Q: What is the target?

A: Polyhydroxyalkanoic acid synthase from Ignavibacteriota, possibly just one domain of it. The site spans short helical stretches, their connecting loops and a strand.

Q: The target sequence is: MSRIKKQFQTKYKADELKNWVSAELLPNPMLSQAINQAAWNGYDLFLDTKIGKGNIIIRDYLVDIDFELNFIGSMASKTIEDTLDQEFKKLESKK

The starting binder, a nanobody numbered sequentially along its chain, is: QVQLQESGGGLVQSGGSLRLSCAASRNSFRPYVMGWYRQAPGNQRELVASIRNEHGTYYVDSVKGRFTISRDIAENTVYLQMNSLNPEDTAVYYCKGLFGRGDRLNAYWGKGTQVTVSS

A model of the two together, with the target as the first chain:
């Protein structure tokens, strides 16, 4: 149906980003309520959710999100994208 | 795996209070976030409140100021204090947790507890 493809440039290295994804991004209430499963393979995170499936790929200074939304998720895509944008904005405003 | 058990539901008059508990079974899994959801007849299950740590709480607008989520890490238990209840709070309340070990996370749901608020 629809897809979220977003890249976020950050000032953090991959290890810091992986920790942040686990500690701050995944527990975000708008995101976590939909999560069924997640699995790390190194710095690649697979997500299985009620709204779709996809991956978060982490590299130094970069987070690449590629998510294929099902019909329900397509109706919520703006909220999901806004939530991601807010979280990455908060991340980059930290010192 | 992880089993979640809710308790504390029941019948209460409008304006009253209830305290829900959600106990997680003993396990080696790390809790990432715990939350309360509710489902009234004919509606979809909706998030009410979530907690990821002592600083990371979230509430939907309709319960802000009336409901408080908290956790007892030592007892592996999450609570929902519900004050100033009104009939629109009537629903089955579910506990959900996102837990992980190693490289994997999974969601677990409790079976639910009925909350009924009479006018």
């Amino acid at each position: 149906m629809s897809r979220i493809k977003k890249q976020f440039q950050t000032k953090y290295k991959a290890d810091e980003l992986k920790n942040w994804v686990s500690a701050e991004l995944l527990p975000n209430p708008m995101l976590s309520q939909a999560i069924n499963q997640a699995a790390w393979n190194g710095y690649d995170l697979f997500l299985d959710t009620k709204i779709g499936k996809g991956n978060i790929i982490i590299r130094d200074y970069l987070v690449d999100i590629d998510f294929e939304l099902n019909f329900i998720g397509s109706m919520a895509s703006k909220t999901i994208e806004d939530t991601l944008d807010q979280e990455f904005k908060k991340l980059e405003s930290k010192k | 795996q992880v089993q979640l058990q809710e308790s504390g539901g029941g019948l209460v008059q409008s304006g009253g209070s209830l305290r829900l508990s959600c106990a997680a079974s003993r396990n080696s899994f790390r809790p990432y976030v715990m939350g309360w959801y509710r489902q009234a007849p004919g509606n979809q299950r909706e998030l009410v409140a979530s907690i990821r740590n002592e600083h990371g709480t979230y509430y939907v607008d309709s319960v802000k100021g009336r409901f408080t989520i908290s956790r007892d890490i030592a007892e592996n238990t999450v609570y929902l204090q519900m004050n100033s209840l009104n009939p629109e709070d009537t629903a089955v309340y579910y506990c959900k947790g996102l837990f992980g070990r190693g490289d994997r996370l999974n969601a677990y749901w409790g079976k639910g507890t009925q909350v009924t608020v009479s006018s």

Where do the answers come from?

A: Every structure and binding outcome here is a computed prediction, not a measurement.

Q: Binder Gly56, in CDR2, has no steady target contact. What is the net effect of Gly56Ile on binding?

A: A predicted gain, so this mutant becomes the baseline. Ile56 makes no steady contact either, but binder Tyr32 gains a hydrogen bond to the target's Ser22 backbone and packing against its Leu26 and Pro27. Binder Arg52 loses a hydrogen bond to the target's Glu24 backbone. The benefit may be indirect, from restricting a flexible loop.

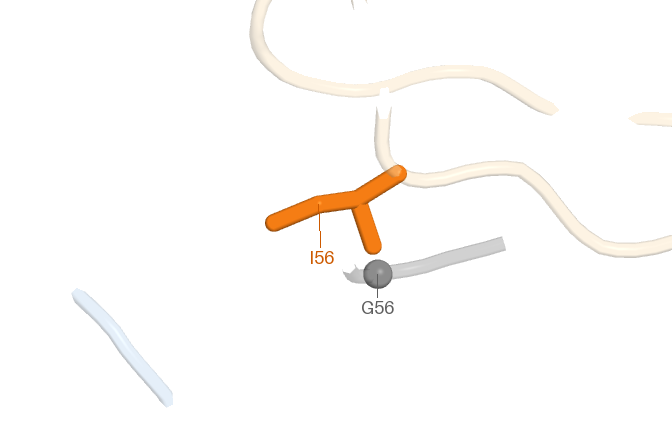
Gly56Ile, with no target residue close enough to draw; close-ups show old side chains in gray, new ones in orange and target residues in blue. Here and below, any dashes link polar atoms that lie close in one sampled model; only those that persist from model to model count as bonds in the text.

Q: In CDR1, Tyr32 has those contacts and Val33 rests on target Pro27. How does Tyr32Ser/Val33Phe stack up against the baseline?

A: Far behind in predicted binding, with no reliable placement on the target. Serine may leave a gap, or phenylalanine may crowd the proline; the pair doesn't separate these.

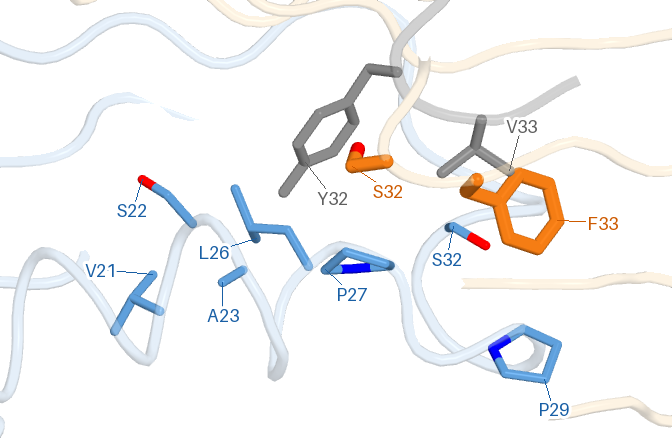
Tyr32Ser/Val33Phe with target Ser22, Leu26 and Pro27.

Q: Binder Glu54 has no steady contact, while Leu105, in CDR3, packs against target Ala38 and shares a backbone hydrogen bond with it. Tell me whether Glu54Ser/Leu105Ile affects binding.

A: It seems to: predicted binding improves, and both changes are kept. Ser54 stays clear, Ile105 retains both Ala38 interactions, and binder Tyr32 loses its hydrogen bond and its contact with target Pro27. Isoleucine favors strand geometry, which may suit this backbone pairing, but neither change can be credited alone.

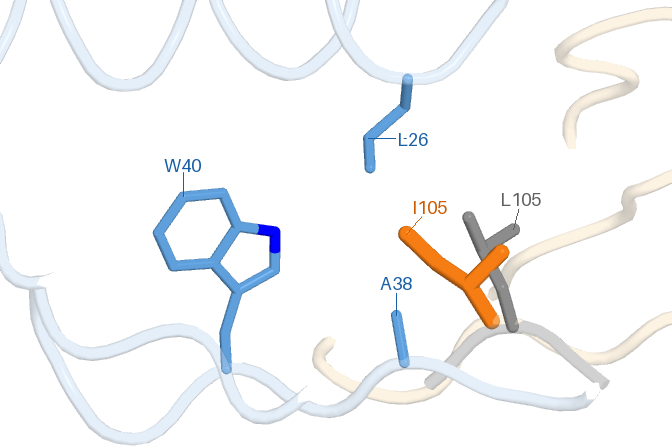
Leu105Ile with target Leu26, Ala38 and Trp40.

Q: Also in CDR3, Leu98 lies against target Ser32 and Ile35, and Arg104 grazes target Ala38. What is the expected outcome of Leu98Pro/Arg104Lys?

A: Binding is likely much impaired, and no convincing complex emerges. Proline could remove packing and distort the loop, though the lysine may contribute too.

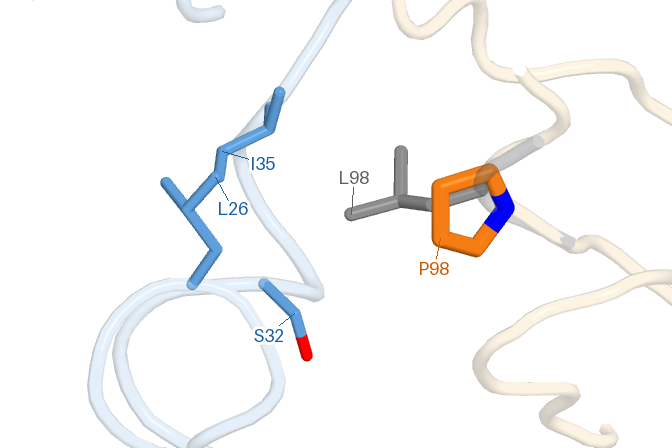
Leu98Pro, overlaid on the earlier pose, with target Leu26, Ser32 and Ile35.

Q: Binder Tyr32 now packs only against target Ser22. Does Tyr32Leu make the binder stickier?

A: No, it is predicted to be about equally sticky, so tyrosine stays. Leucine just brushes target Ser22 and Pro27. In this baseline, another sizeable hydrophobic side chain apparently suffices.

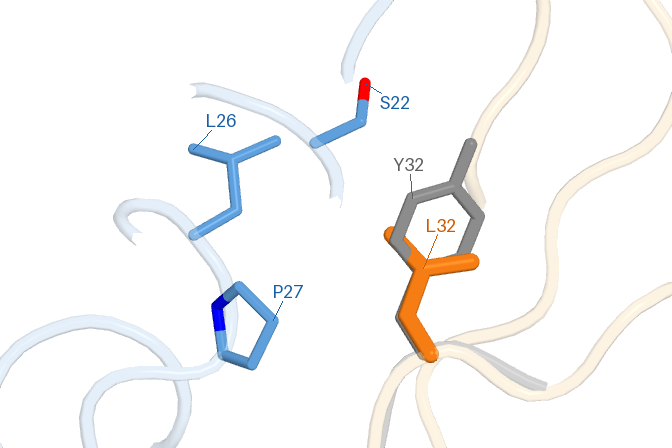
Tyr32Leu with target Ser22, Leu26 and Pro27.

Q: Binder Arg104 has only its glancing contact with target Ala38. What is the net effect of Arg104Val?

A: None is predicted, and the baseline stands. Valine packs against target Gln37, which also gains a hydrogen bond from binder Asn106. The positive charge appears dispensable, and extra contacts need not bring an advantage.

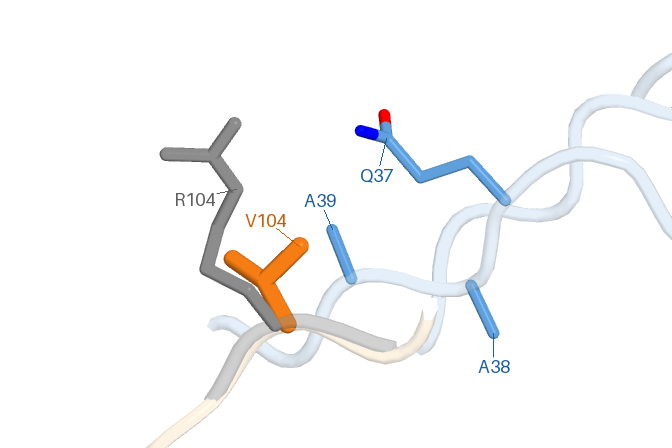
Arg104Val with target Gln37, Ala38 and Ala39.

Q: Binder His55, in CDR2, has no lasting target contact. How does His55Gly compare?

A: Roughly level in predicted binding, and it isn't kept. Glycine also stays clear, while binder Arg52 shifts a hydrogen bond from the backbone of target Ala23 to that of Glu24, seemingly an even trade.

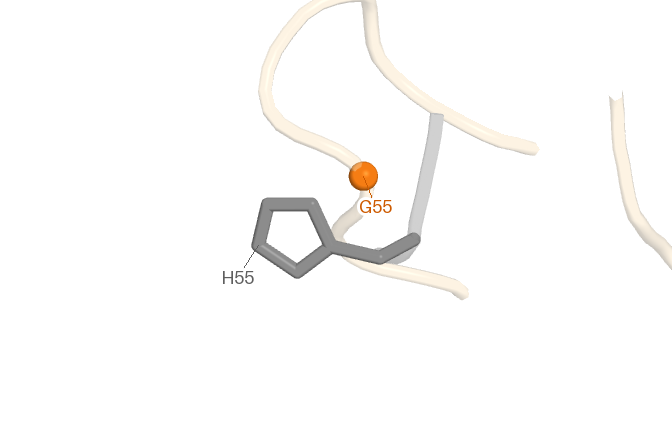
His55Gly, with no target residue near enough to show.

Q: Binder Leu98 sits against target Ser32 and Ile35. Does Leu98Val affect binding?

A: It seems to: predicted binding weakens sharply. Valine loses Ile35 and only skims Ser32. It is still hydrophobic, but probably too short to fill the space.

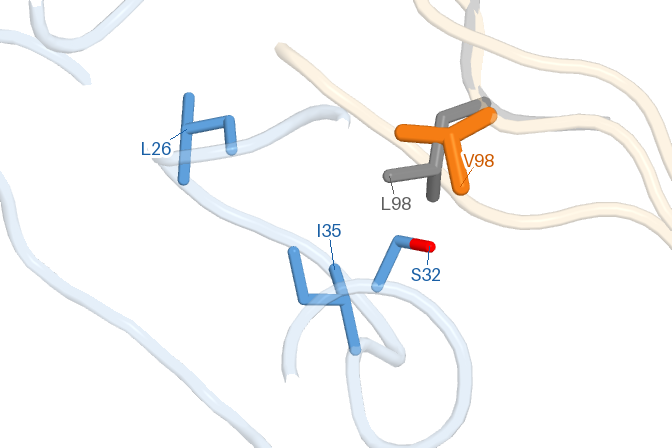
Leu98Val with target Leu26, Ser32 and Ile35.

Q: Binder Phe29 makes no steady contact, and Arg104 grazes target Ala38. What should I expect from Phe29Ser/Arg104Val?

A: Binding likely comparable to the baseline, which stays. Ser29 is off the interface, and binder Val104 and Asn106 again engage target Gln37. Since Arg104Val alone is also neutral, the Phe29 ring seems unimportant for binding.

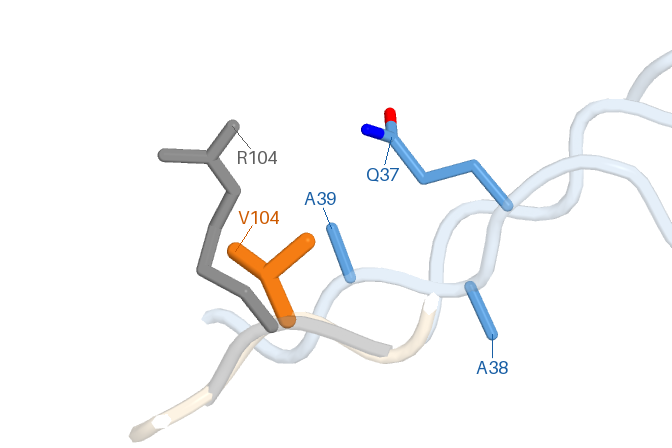
Arg104Val with target Gln37, Ala38 and Ala39.

Q: Does Leu98Trp, replacing the leucine against target Ser32 and Ile35, make the binder stickier?

A: No, far less sticky by prediction, with no dependable binding pose. Tryptophan is probably too bulky. Taken with valine, this suggests a space that closely fits leucine.

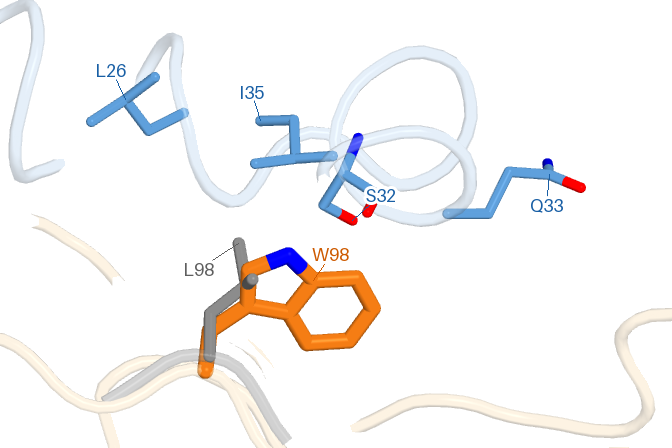
Leu98Trp, overlaid on the earlier pose, with target Leu26, Ser32, Gln33 and Ile35.

Q: Binder Pro31, in CDR1, has no steady contact. What is the net effect of Pro31Gly?

A: No net effect is predicted, so proline remains. Glycine doesn't engage the target, and binder Arg52 again trades the target's Ala23 backbone for Glu24's. Proline's rigidity seems unnecessary here.

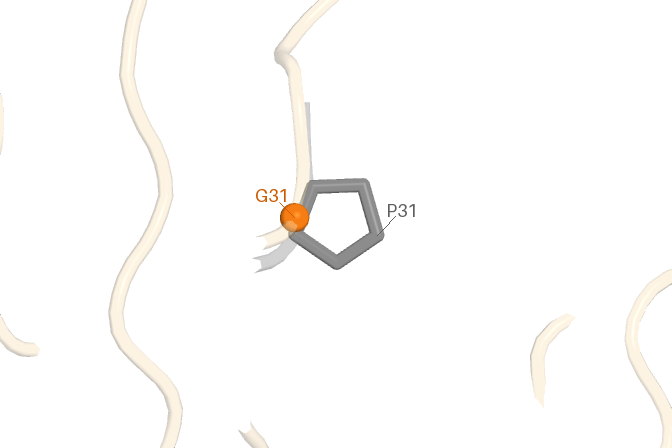
Pro31Gly, with no target residue within drawing range.

Q: Binder Met34 likewise lacks a steady contact. How does Met34Val stack up?

A: About level in modelled binding, and it isn't adopted. Valine makes no contact either. This position usually faces a nanobody's core, where a smaller hydrophobic residue may be tolerated.

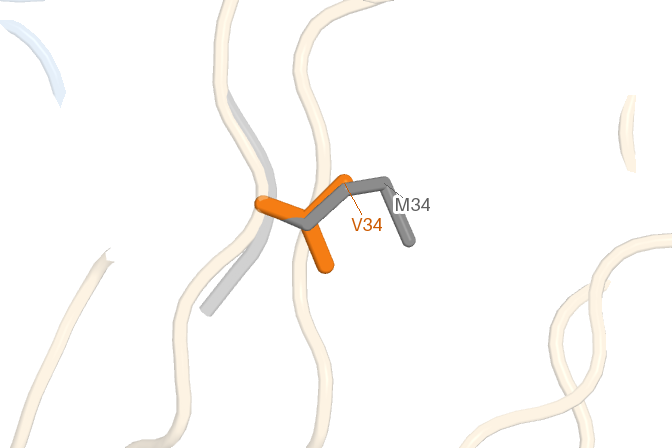
Met34Val, with no target residue nearby.

Q: Binder Tyr32 packs against target Ser22, and Ile105 has its packing and backbone bond with target Ala38. Tell me whether Tyr32Phe/Ile105Met affects binding.

A: It seems to: predicted binding is much weaker. Phe32 hardly reaches Ser22, while Met105 keeps both Ala38 interactions and adds target Leu26. The contacts don't explain so large a loss, and either change could be responsible.

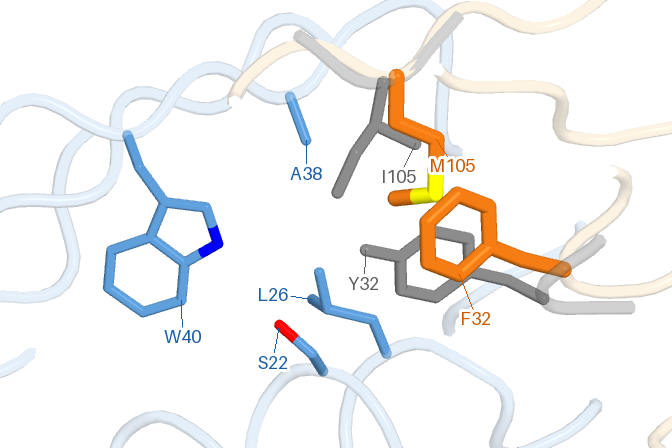
Tyr32Phe/Ile105Met with target Ser22, Leu26, Ala38 and Trp40.

Q: Binder Gly100, in CDR3, has no steady contact. What is the expected outcome of Gly100Ala?

A: Binding is likely improved, making this the baseline. Alanine has no steady contact itself, but binder Tyr32 regains its hydrogen bond to target Ser22 and its packing with Pro27, and binder Val33 meets target Ser32. A less flexible CDR3 may help seat the neighboring CDR1.

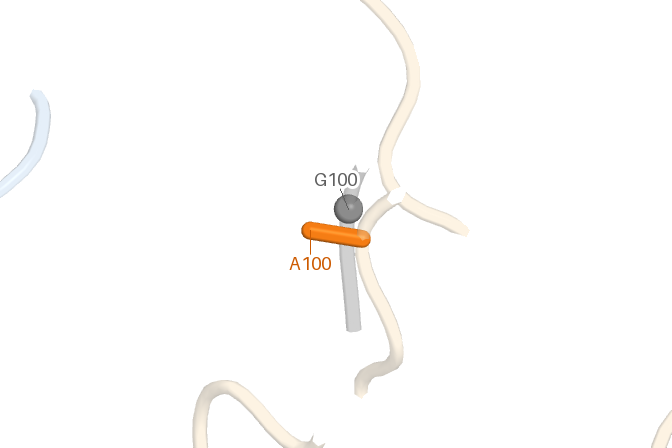
Gly100Ala, with no target residue close enough to draw.

Q: Binder Tyr32 now bonds to the target's Ser22 backbone and packs against Ser22, Leu26 and Pro27. Binder Lys96 hydrogen-bonds to the backbone of target Ser32, Gln33 and Ile35. Does Tyr32Phe/Lys96Glu make it stickier?

A: No, it is predicted to be far less sticky, and no trustworthy pose results. Lysine's positive amine suits backbone carbonyls at a helix end, which would tend to repel glutamate. That is a plausible cause, but phenylalanine also lacks tyrosine's hydroxyl, so the blame is unresolved.

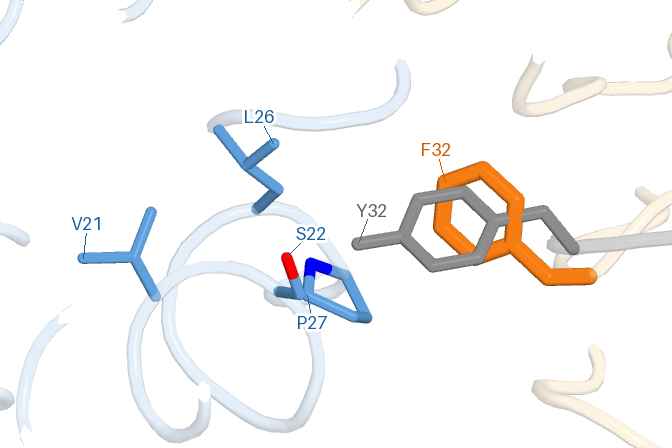
Tyr32Phe, overlaid on the earlier pose, with target Val21, Ser22, Leu26 and Pro27.

Q: Binder Tyr58, in CDR2, covers target Pro29 and Met30. What is the net effect of Tyr58Asp?

A: A predicted loss. Aspartate keeps Pro29 but not Met30. Binder Val33 also parts from target Ser32, and binder Leu47 from target Gln33. A short, charged side chain is probably a poor cover for this hydrophobic patch.

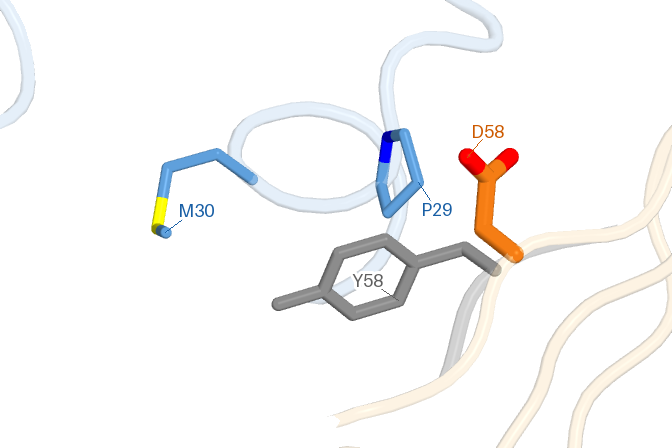
Tyr58Asp with target Pro29 and Met30.

Q: Binder His55 still has no steady contact. How does His55Gly compare with the present baseline?

A: Roughly level again in the prediction, so histidine stays. Glycine touches nothing steadily, and binder Arg52 loses its bond to the target's Ala23 backbone, apparently at little cost.

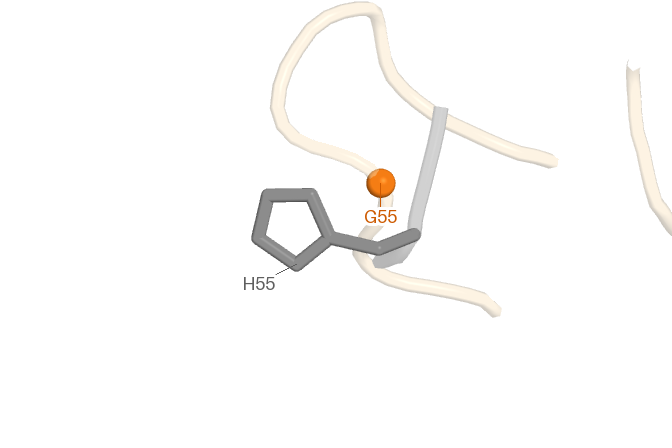
His55Gly, with no target residue in range.

Q: Binder Tyr32 has its hydrogen bond to target Ser22 and its packing with Ser22, Leu26 and Pro27. Does Tyr32Asp affect binding?

A: It seems to: predicted binding weakens greatly. Aspartate holds no steady contact, and binder Val33 loses target Ser32. Since leucine is tolerated in an earlier baseline, lost hydrophobic bulk or added charge is a likelier cause than the missing hydroxyl alone.

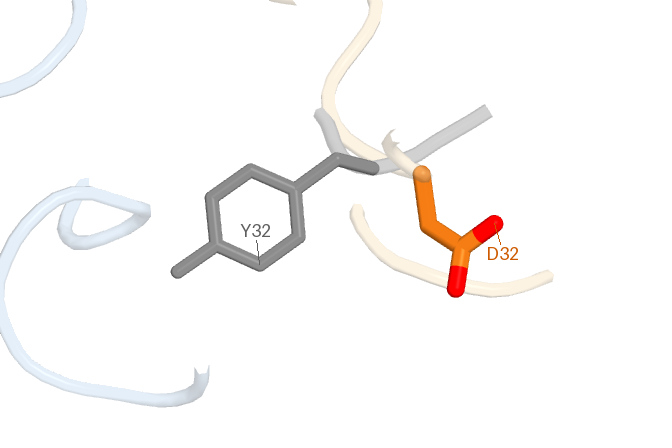
Tyr32Asp, with the old binder overlaid on the new pose and no target residue close enough to draw.

Q: Which design is best overall?

A: The one carrying Glu54Ser/Gly56Ile/Gly100Ala/Leu105Ile. It is predicted to bind far better than the start, through a confidently modelled interface.

Its sequence is: QVQLQESGGGLVQSGGSLRLSCAASRNSFRPYVMGWYRQAPGNQRELVASIRNSHITYYVDSVKGRFTISRDIAENTVYLQMNSLNPEDTAVYYCKGLFARGDRINAYWGKGTQVTVSS

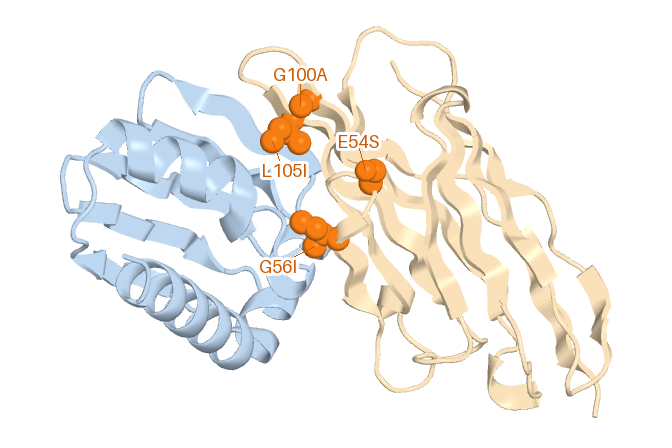
The final complex, with the target pale blue, the binder pale orange and side chains that differ from the start as orange spheres.

Q: What does this target want from a binder?

A: The predictions favor leucine at binder position 98, against target Ser32 and Ile35, and a large, uncharged side chain at binder 32, beside target Ser22, Leu26 and Pro27. They prefer tyrosine to aspartate at binder 58, over target Pro29 and Met30.

The best model also has binder Lys96 bonding to the target's backbone and binder Arg52 forming a salt bridge with target Glu24, though neither is changed alone. Binder Asp103, Ile105 and Ala107 pair backbone to backbone with target Trp40, Ala38 and Asn36, so strand-compatible residues probably suit that stretch.

Away from direct contact, the predictions favor replacing the binder's glycines at 56 and 100, and tolerate the changes tried at 29, 31, 34 and 55. They argue against shrinking or enlarging binder Leu98, putting aspartate at binder 32 or 58, and assuming that a design with more contacts will be predicted to bind more tightly.